# Fitting a helical minibinder to a DUF2513 protein

The starting design is an 88-residue, three-helix minibinder set against a bacterial DUF2513 domain-containing protein.

Target sequence: MTTQQTNIERFNELTAKIFAALYASFPVRLALEGTDYGMDDTQTNDKGRTRFNNPEEAKFFLATVNWLLNAGYIDFTHLAGGFPGKAVLTAKGLEVLKAMPATLSPQESLGDLLVSGVKTGAKEALQKGVTYALSAGAAFAWQRITT

Starting binder sequence: SSEYERKELKFALDQIIYLLYELGDGISDKQLADMLEQAKLIVVELKEVLKEAKEDGESSDEIKRIKKIIKDAESALKTLKEIKKARQ

Structure prediction before any mutation:
């Protein structure tokens, strides 16, 4: 079997960076500028048209952010015209990242694990940490329903 | 800070550029109006951010980043205006 980065692995890496940044700054909102997260920039050509240098990376970044919003992990302020502005973790996002799972981060929060892993480039820890976080977040509503 | 405001405006601009060139003719009249309104505000606000950055003595690299984003925003705004005119 060939081993190359899957879309889920790409998503987990981006999500780890976003969660780490928002956890470290919580509750102060952040702007999620794509070039801070590996998205290539825009350029204006000789005809005056502005395009992304790498449209597939831009699509992937914006799709990741939109998924995290719709899944209820992050939220945004709103600019004029309804465009999203600055991001912050939701209650769900914060609660998941405050967890201290014994098998991953017994002495620190999952959020602290992600912050450290991003700084050190600990890719396996980021993959495992995000996988745990999203699994825990998917179960979040069940805890409130069960008596 | 000017860097914080720049990043927020850049994020909004990137969404507009994505919609403009990935959806093309699929942009609704309401989306076009919203994109036009936001693009106009982005240009105005980035020019204020540039003024503040110069007054605050921000680095030449930061000044260049703001100027580049203004150029990209003005280009996107011009394209949006052309699309609106073509639909009339």
């Amino acid at each position: 079997m060939t081993t190359q980065q899957t879309n889920i692995e790409r998503f987990n890496e981006l999500t780890a960076k976003i969660f780490a940044a928002l956890y470290a700054s919580f509750p102060v909102r952040l702007a999620l500028e794509g070039t801070d997260y590996g998205m290539d920039d825009t350029q204006t050509n000789d005809k005056g048209r502005t395009r992304f240098n790498n449209p597939e990376e831009a699509k992937f970044f914006l799709a990741t952010v939109n998924w995290l919003l719709n899944a209820g992990y992050i939220d945004f302020t709103h600019l004029a015209g309804g465009f999203p502005g600055k991001a912050v973790l939701t209650a769900k996002g914060l609660e998941v990242l405050k967890a201290m799972p014994a098998t991953l981060s017994p002495q620190e929060s999952l959020g602290d694990l992600l912050v450290s892993g991003v700084k050190t480039g600990a890719k396996e820890a980021l993959q495992k940490g995000v996988t745990y976080a999203l699994s825990a977040g998917a179960a979040f509503a069940w805890q409130r329903i069960t008596t | 800070s000017s860097e914080y405001e720049r990043k927020e405006l850049k994020f909004a601009l990137d969404q507009i550029i994505y919609l403009l060139y990935e959806l093309g003719d699929g942009i609704s009249d309401k989306q076009l109006a919203d994109m036009l309104e936001q693009a106009k505000l982005i240009v105005v606000e980035l020019k204020e951010v540039l003024k503040e950055a110069k007054e605050d003595g921000e680095s030449s690299d930061e000044i260049k980043r703001i100027k580049k984003i203004i150029k990209d925003a003005e280009s996107a705004l011009k394209t949006l205006k052309e699309i609106k005119k073509a639909r009339q």

Binder helix 1 lays Phe11, Ile17 and Tyr18 across a hydrophobic surface that includes the target's Leu32, Phe52, Leu62 and Phe76. Helices 1 and 2 meet around target Phe83, while helix 3 hydrogen-bonds to the target's strand residues Thr42, Thr44 and Thr50.

All structures and binding effects here are computed, not measured. Each candidate is compared with the baseline, the best design so far. Residues belong to the binder unless marked as the target's.

## The start of helix 1

Problem: What does Y4Q, near the beginning of helix 1, do?

Solution: It is predicted to boost binding. Tyr4 only grazes target Ala31 and Lys86, whereas Gln4 hydrogen-bonds to the backbone of target Ala31. A flexible amide probably suits this loop better than a bulky ring. Glu8 also gains a hydrogen bond to the backbone of target Lys86. Y4Q joins the baseline.

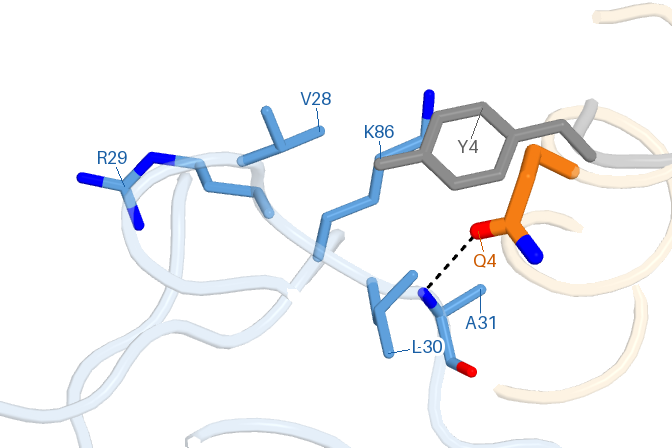
Y4Q, with the old side chain gray, the new one orange, and target residues including Ala31 and Lys86 blue. Each close-up shows one of several predicted models, with close polar atoms joined by dashes; the text follows the consensus of the predictions, so the two can differ.

Problem: How does K10S, which shortens a helix 1 side chain, fare?

Solution: Predicted binding is about the same. Lys10 forms a salt bridge with target Asp41 and a hydrogen bond with target Thr42; serine bonds to target Glu33 instead. Arg65 picks up salt bridges to target Glu33 and Asp41, perhaps compensating for the lost charge. Lys10 stays.

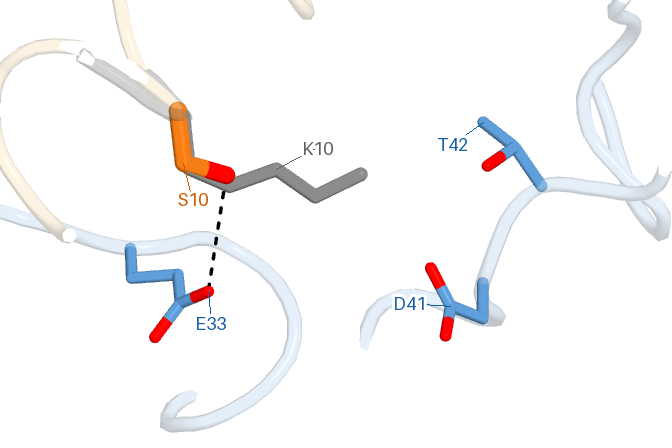
K10S beside target Glu33, Asp41 and Thr42.

Problem: What follows when Q4E turns the amide into an acid?

Solution: The modelled interface holds steady. Glutamate also hydrogen-bonds to the backbone of target Ala31, suggesting that this bond matters more than charge. The baseline keeps Gln4.

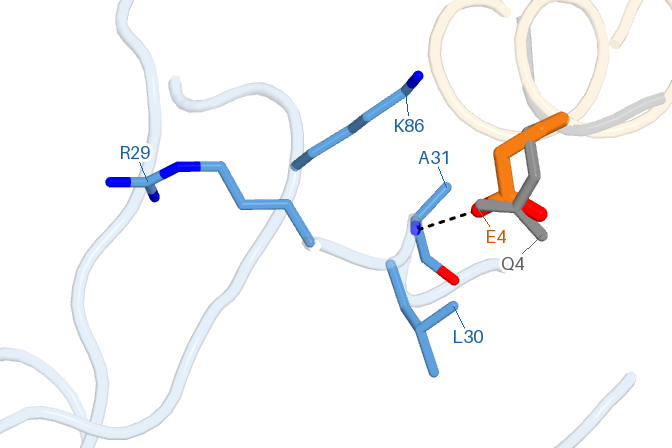
Q4E near target Arg29, Leu30, Ala31 and Lys86.

## The target's strands and the binder's periphery

Problem: What happens with A12F in helix 1 and D72H in helix 3?

Solution: Predicted binding is far weaker. Phe12 presses against target Leu79 and Phe83, which alanine hardly reaches. His72 retains aspartate's hydrogen bonds to target Thr42 and Thr44 and adds packing. Yet Glu8 and Lys10 lose hydrogen bonds, and Gln15 leaves target Pro84. The extra bulk may unseat helix 1, though neither swap can be blamed alone. Both are dropped.

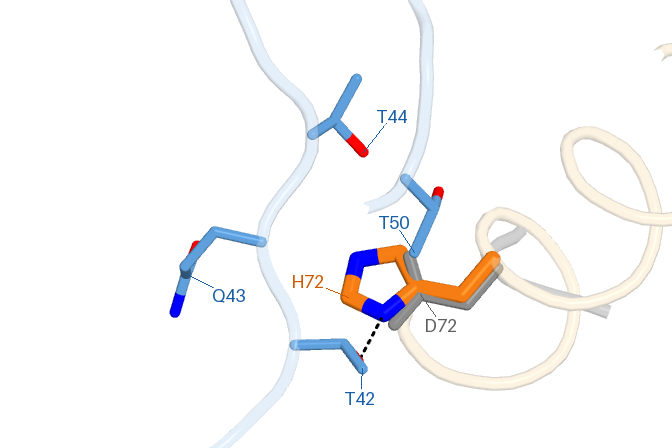
D72H among target Thr42, Gln43, Thr44 and Thr50.

Problem: Does exchanging one positive side chain for another, K10R, make a difference?

Solution: Predicted binding hardly moves. Arginine preserves the packing with target Glu33 and the salt bridge to target Asp41. The hydrogen bond to target Thr42 disappears, but Lys68 gains one there, possibly balancing the loss. The baseline stands.

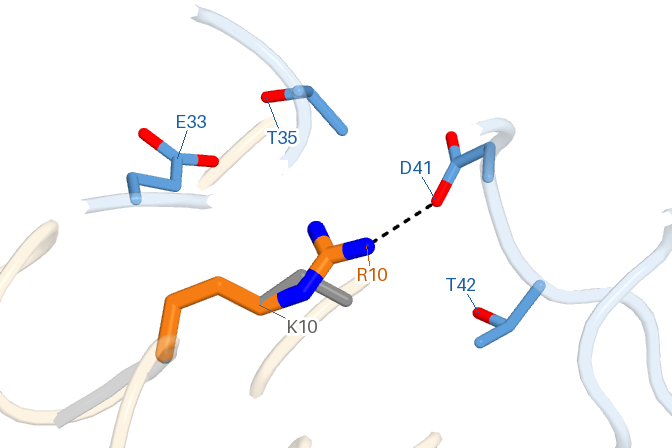
K10R with target Glu33, Thr35, Asp41 and Thr42.

Problem: What is the effect of D72S alone?

Solution: The complex is predicted to be about as stable. Serine keeps the hydrogen bond to target Thr44 while giving up aspartate's contacts with target Thr42 and Thr50. These threonines apparently do not require a charged partner here. Asp72 remains.

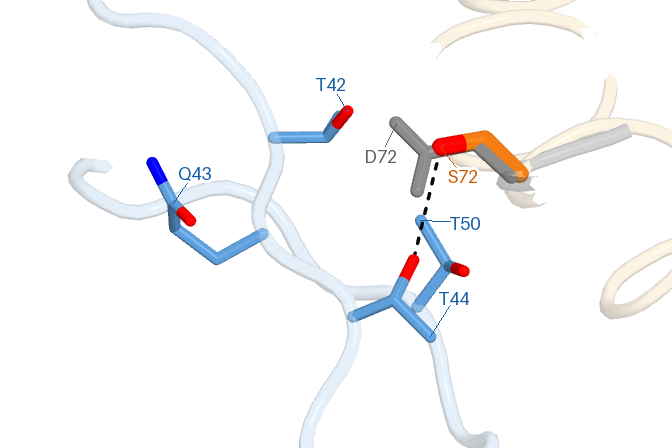
D72S facing target Thr42, Thr44 and Thr50.

Problem: How does R87S, at the end of helix 3, compare?

Solution: The modelled interface is essentially unchanged. Neither arginine nor serine makes lasting contact with the target, which probably explains the indifference. The swap is not kept.

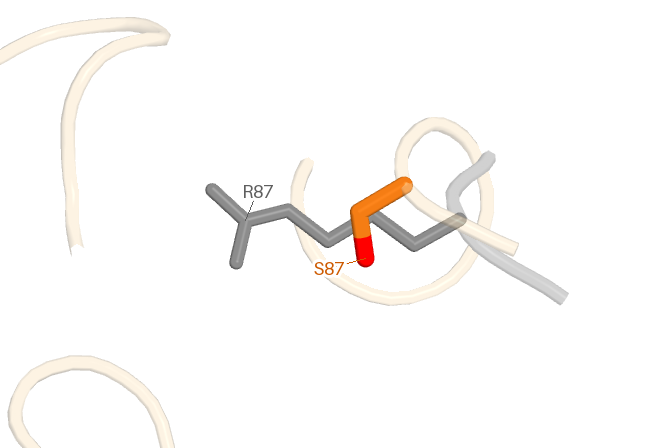
R87S, with no target residue near enough to draw.

Problem: A candidate combines K10N with Q38H in helix 2. What results?

Solution: The pair is predicted to destabilize the complex greatly. Asn10 loses lysine's links to target Asp41 and Thr42. His38, like glutamine, lies against target Leu79, Ala80 and Phe83 and bonds to the backbone of target Ala80. Elsewhere, Ile17, Leu19 and Glu37 lose packing. Since K10S is tolerated, losing lysine is not a sufficient explanation, and the swaps' separate effects are unresolved. Neither is retained.

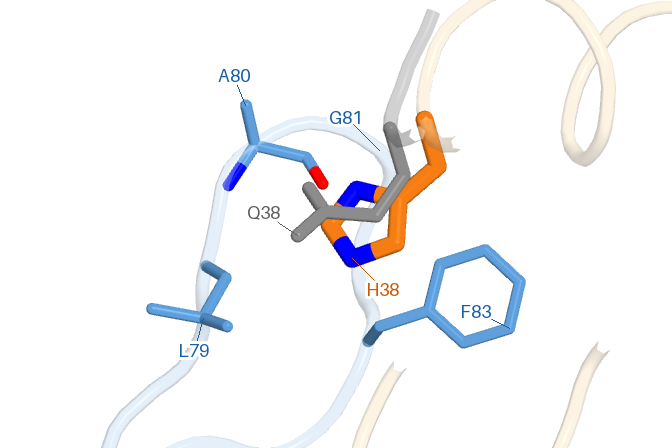
Q38H against target Leu79, Ala80, Gly81 and Phe83.

## The hydrophobic surface and its rim

Problem: What do Q15H in helix 1 and T79E in helix 3 do together?

Solution: The modelled interface improves. His15 keeps glutamine's contacts with target Phe83 and Pro84 and also reaches target Leu62. Where Thr79 merely brushes target Arg49, Glu79 forms salt bridges with target Arg49 and Arg51. A ring filling the hydrophobic surface and an acid meeting arginines are both plausible contributors, but the credit cannot be divided. Both swaps enter the baseline.

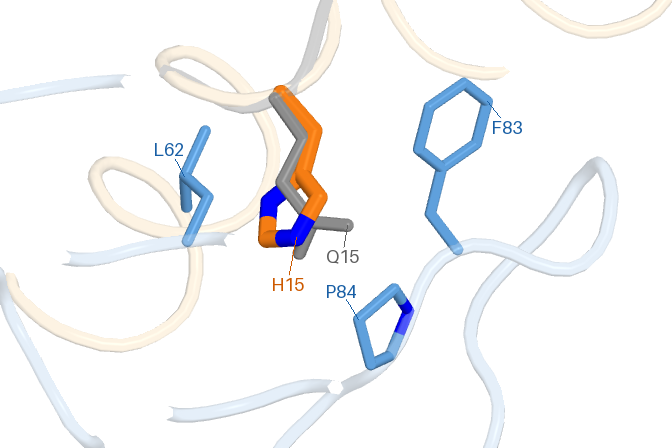
Q15H beside target Leu62, Phe83 and Pro84.

Problem: How does helix 1 respond to I16V with Y18M?

Solution: Predicted binding stays level. Valine still touches target Phe83. Methionine covers target Phe52, Lys59 and Leu62 as tyrosine does, and adds target Ala58. Glu22 gains a salt bridge to target Lys59, while His15 loses target Leu62. Other hydrophobic shapes seem acceptable here, but the baseline is unchanged.

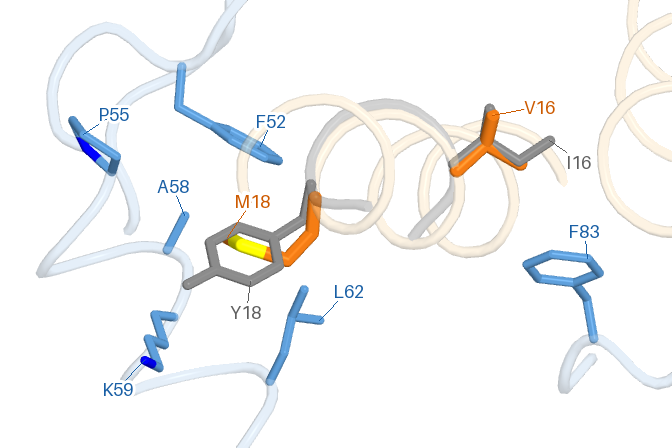
Y18M and I16V with target residues including Phe52, Ala58, Leu62 and Phe83.

Problem: What comes of shortening two helix 1 side chains with E8D and L20A?

Solution: This candidate is predicted to diminish binding sharply. Glu8 stretches along target Leu79, Gly85 and Lys86; Asp8 retains only the lysine, albeit with a salt bridge. Ala20 loses leucine's faint contact with target Arg51, and Glu37 and Gln38 lose packing against target Ala80. Shorter reach at position 8 may be responsible, or Leu20 may support the binder's fold. Both swaps are discarded.

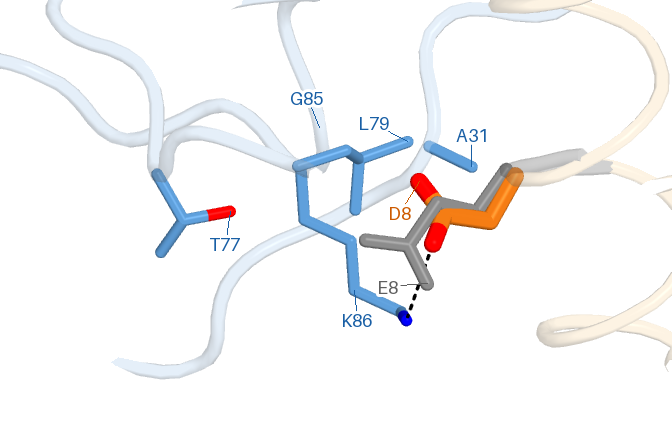
E8D near target Leu79, Gly85 and Lys86.

Problem: Y18F removes a hydroxyl group. What is the outcome?

Solution: There is no appreciable change in predicted binding. Phenylalanine keeps the contacts with target Phe52, Lys59 and Leu62 and adds target Ala58, so the hydroxyl appears dispensable. Tyr18 stays in the baseline.

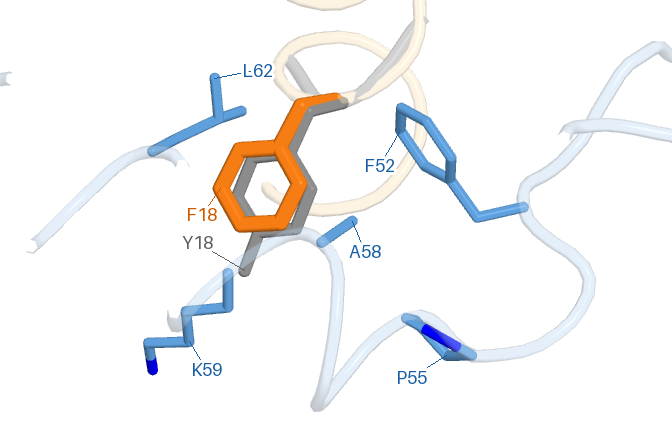
Y18F among target Phe52, Ala58, Lys59 and Leu62.

Problem: How do E37I and L41M in helix 2 fare?

Solution: The modelled interface neither improves nor deteriorates. Ile37 rests on target Ala80 as glutamate does, and Met41 meets that residue more fully than leucine. A small alanine may offer little extra surface to bury. Neither swap is carried forward.

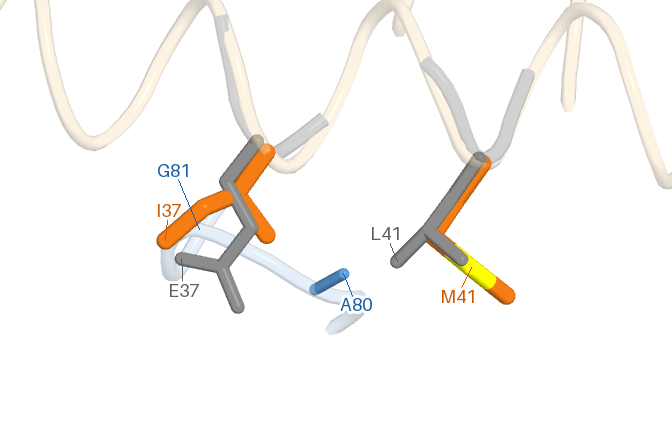
E37I and L41M beside target Ala80 and Gly81.

Problem: What does adding a hydroxyl through F11Y do?

Solution: Predicted stability is much the same. Tyrosine keeps phenylalanine's packing with target Leu32, Phe76 and Pro84, though not with target Phe61. The shared ring probably does most of the work. Phe11 is retained.

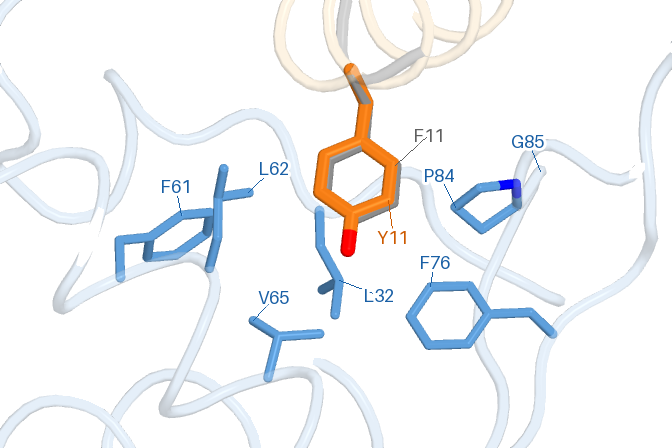
F11Y with target residues including Leu32, Phe61, Phe76 and Pro84.

## Around target Phe83 and the polar flanks

Problem: What is the effect of I16R together with D72T?

Solution: The modelled interface deteriorates severely. Arg16 still meets target Phe83, but neighbouring His15 loses target Phe83 and Pro84. Thr72 touches target Thr50 without aspartate's hydrogen bonds to target Thr42 and Thr50. A long, charged side chain may disturb the hydrophobic patch, and the missing bonds may add to the cost; neither swap is tested alone. The baseline stands.

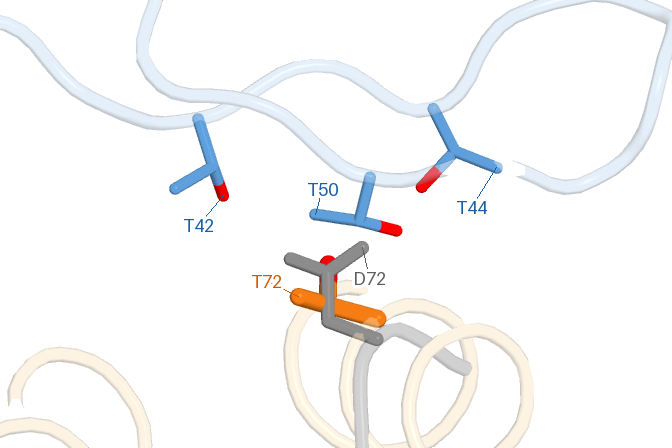
D72T facing target Thr42, Thr44 and Thr50.

Problem: What happens when K10R is paired with Q38G?

Solution: Predicted binding is comparable to the baseline's. Arg10 keeps the salt bridge to target Asp41. Gly38 gives up glutamine's packing and its hydrogen bond to the backbone of target Ala80. New contacts, Glu37 with target Gly81 and Leu41 with target Ala80, may compensate. The pair is not adopted.

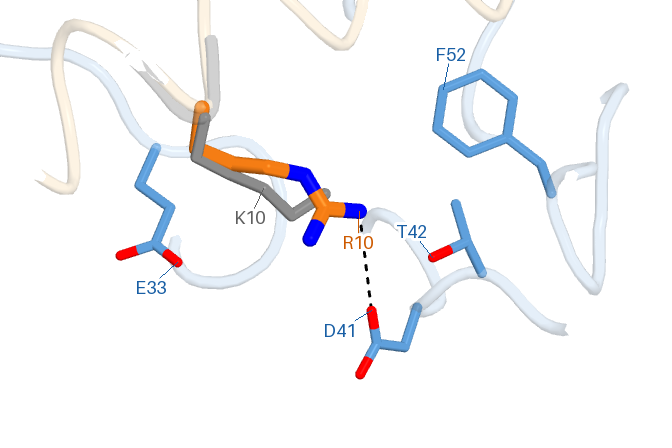
K10R near target Glu33, Asp41, Thr42 and Phe52.

Problem: E8Q removes a charge while preserving length. How does it compare?

Solution: Binding is predicted to stay about the same. Glutamine spans target Leu79, Gly85 and Lys86 as glutamate does and hydrogen-bonds to that lysine's backbone, while Glu5 gains a salt bridge to its side chain. Reach may therefore matter more than charge at position 8. Glu8 remains.

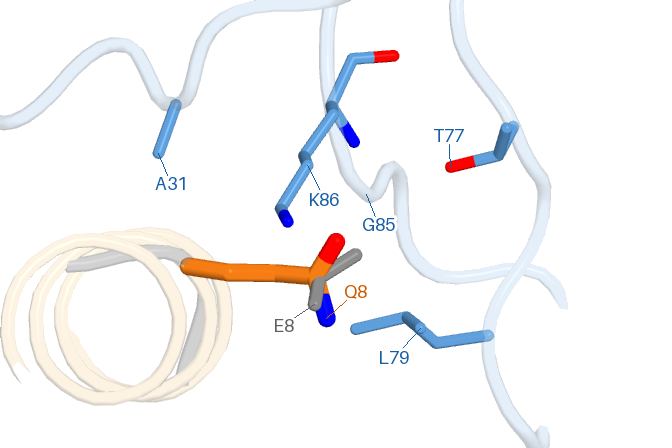
E8Q alongside target Leu79, Gly85 and Lys86.

## The whole interface

The best design carries Y4Q, Q15H and T79E, and its predicted binding is far stronger than the starting design's.

Final binder sequence: SSEQERKELKFALDHIIYLLYELGDGISDKQLADMLEQAKLIVVELKEVLKEAKEDGESSDEIKRIKKIIKDAESALKELKEIKKARQ

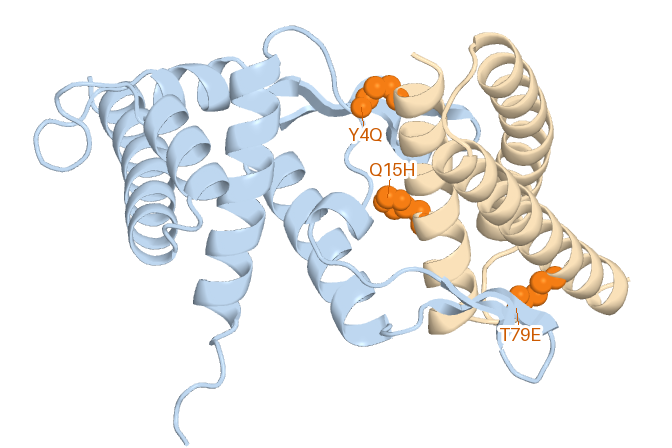
The final complex, with the target pale blue, the binder pale orange, and side chains that differ from the start as orange spheres.

The predictions favor a largely hydrophobic centre on helix 1. That means an aromatic ring at 11, a large side chain such as tyrosine, phenylalanine or methionine at 18, and isoleucine or valine at 16 against target Phe83. Ile17 also sits in this centre but is never varied.

Around it, they favor polar side chains with enough reach: glutamine or glutamate at 4 for the backbone of target Ala31, and at 8 for target Leu79, Gly85 and Lys86. His15 on the hydrophobic surface and Glu79 beside target Arg49 and Arg51 are favored as a pair. Aspartate or serine at 72 can hydrogen-bond to the target's threonines, and position 10 accepts lysine, arginine or serine.

The combinations to avoid, according to the predictions, are added bulk at 12 and 72, shortening at 8 and 20, Arg16 with Thr72, and Asn10 with His38. Each warning applies to a pair, and each pair also costs contacts elsewhere, so a swap is best judged across the whole interface.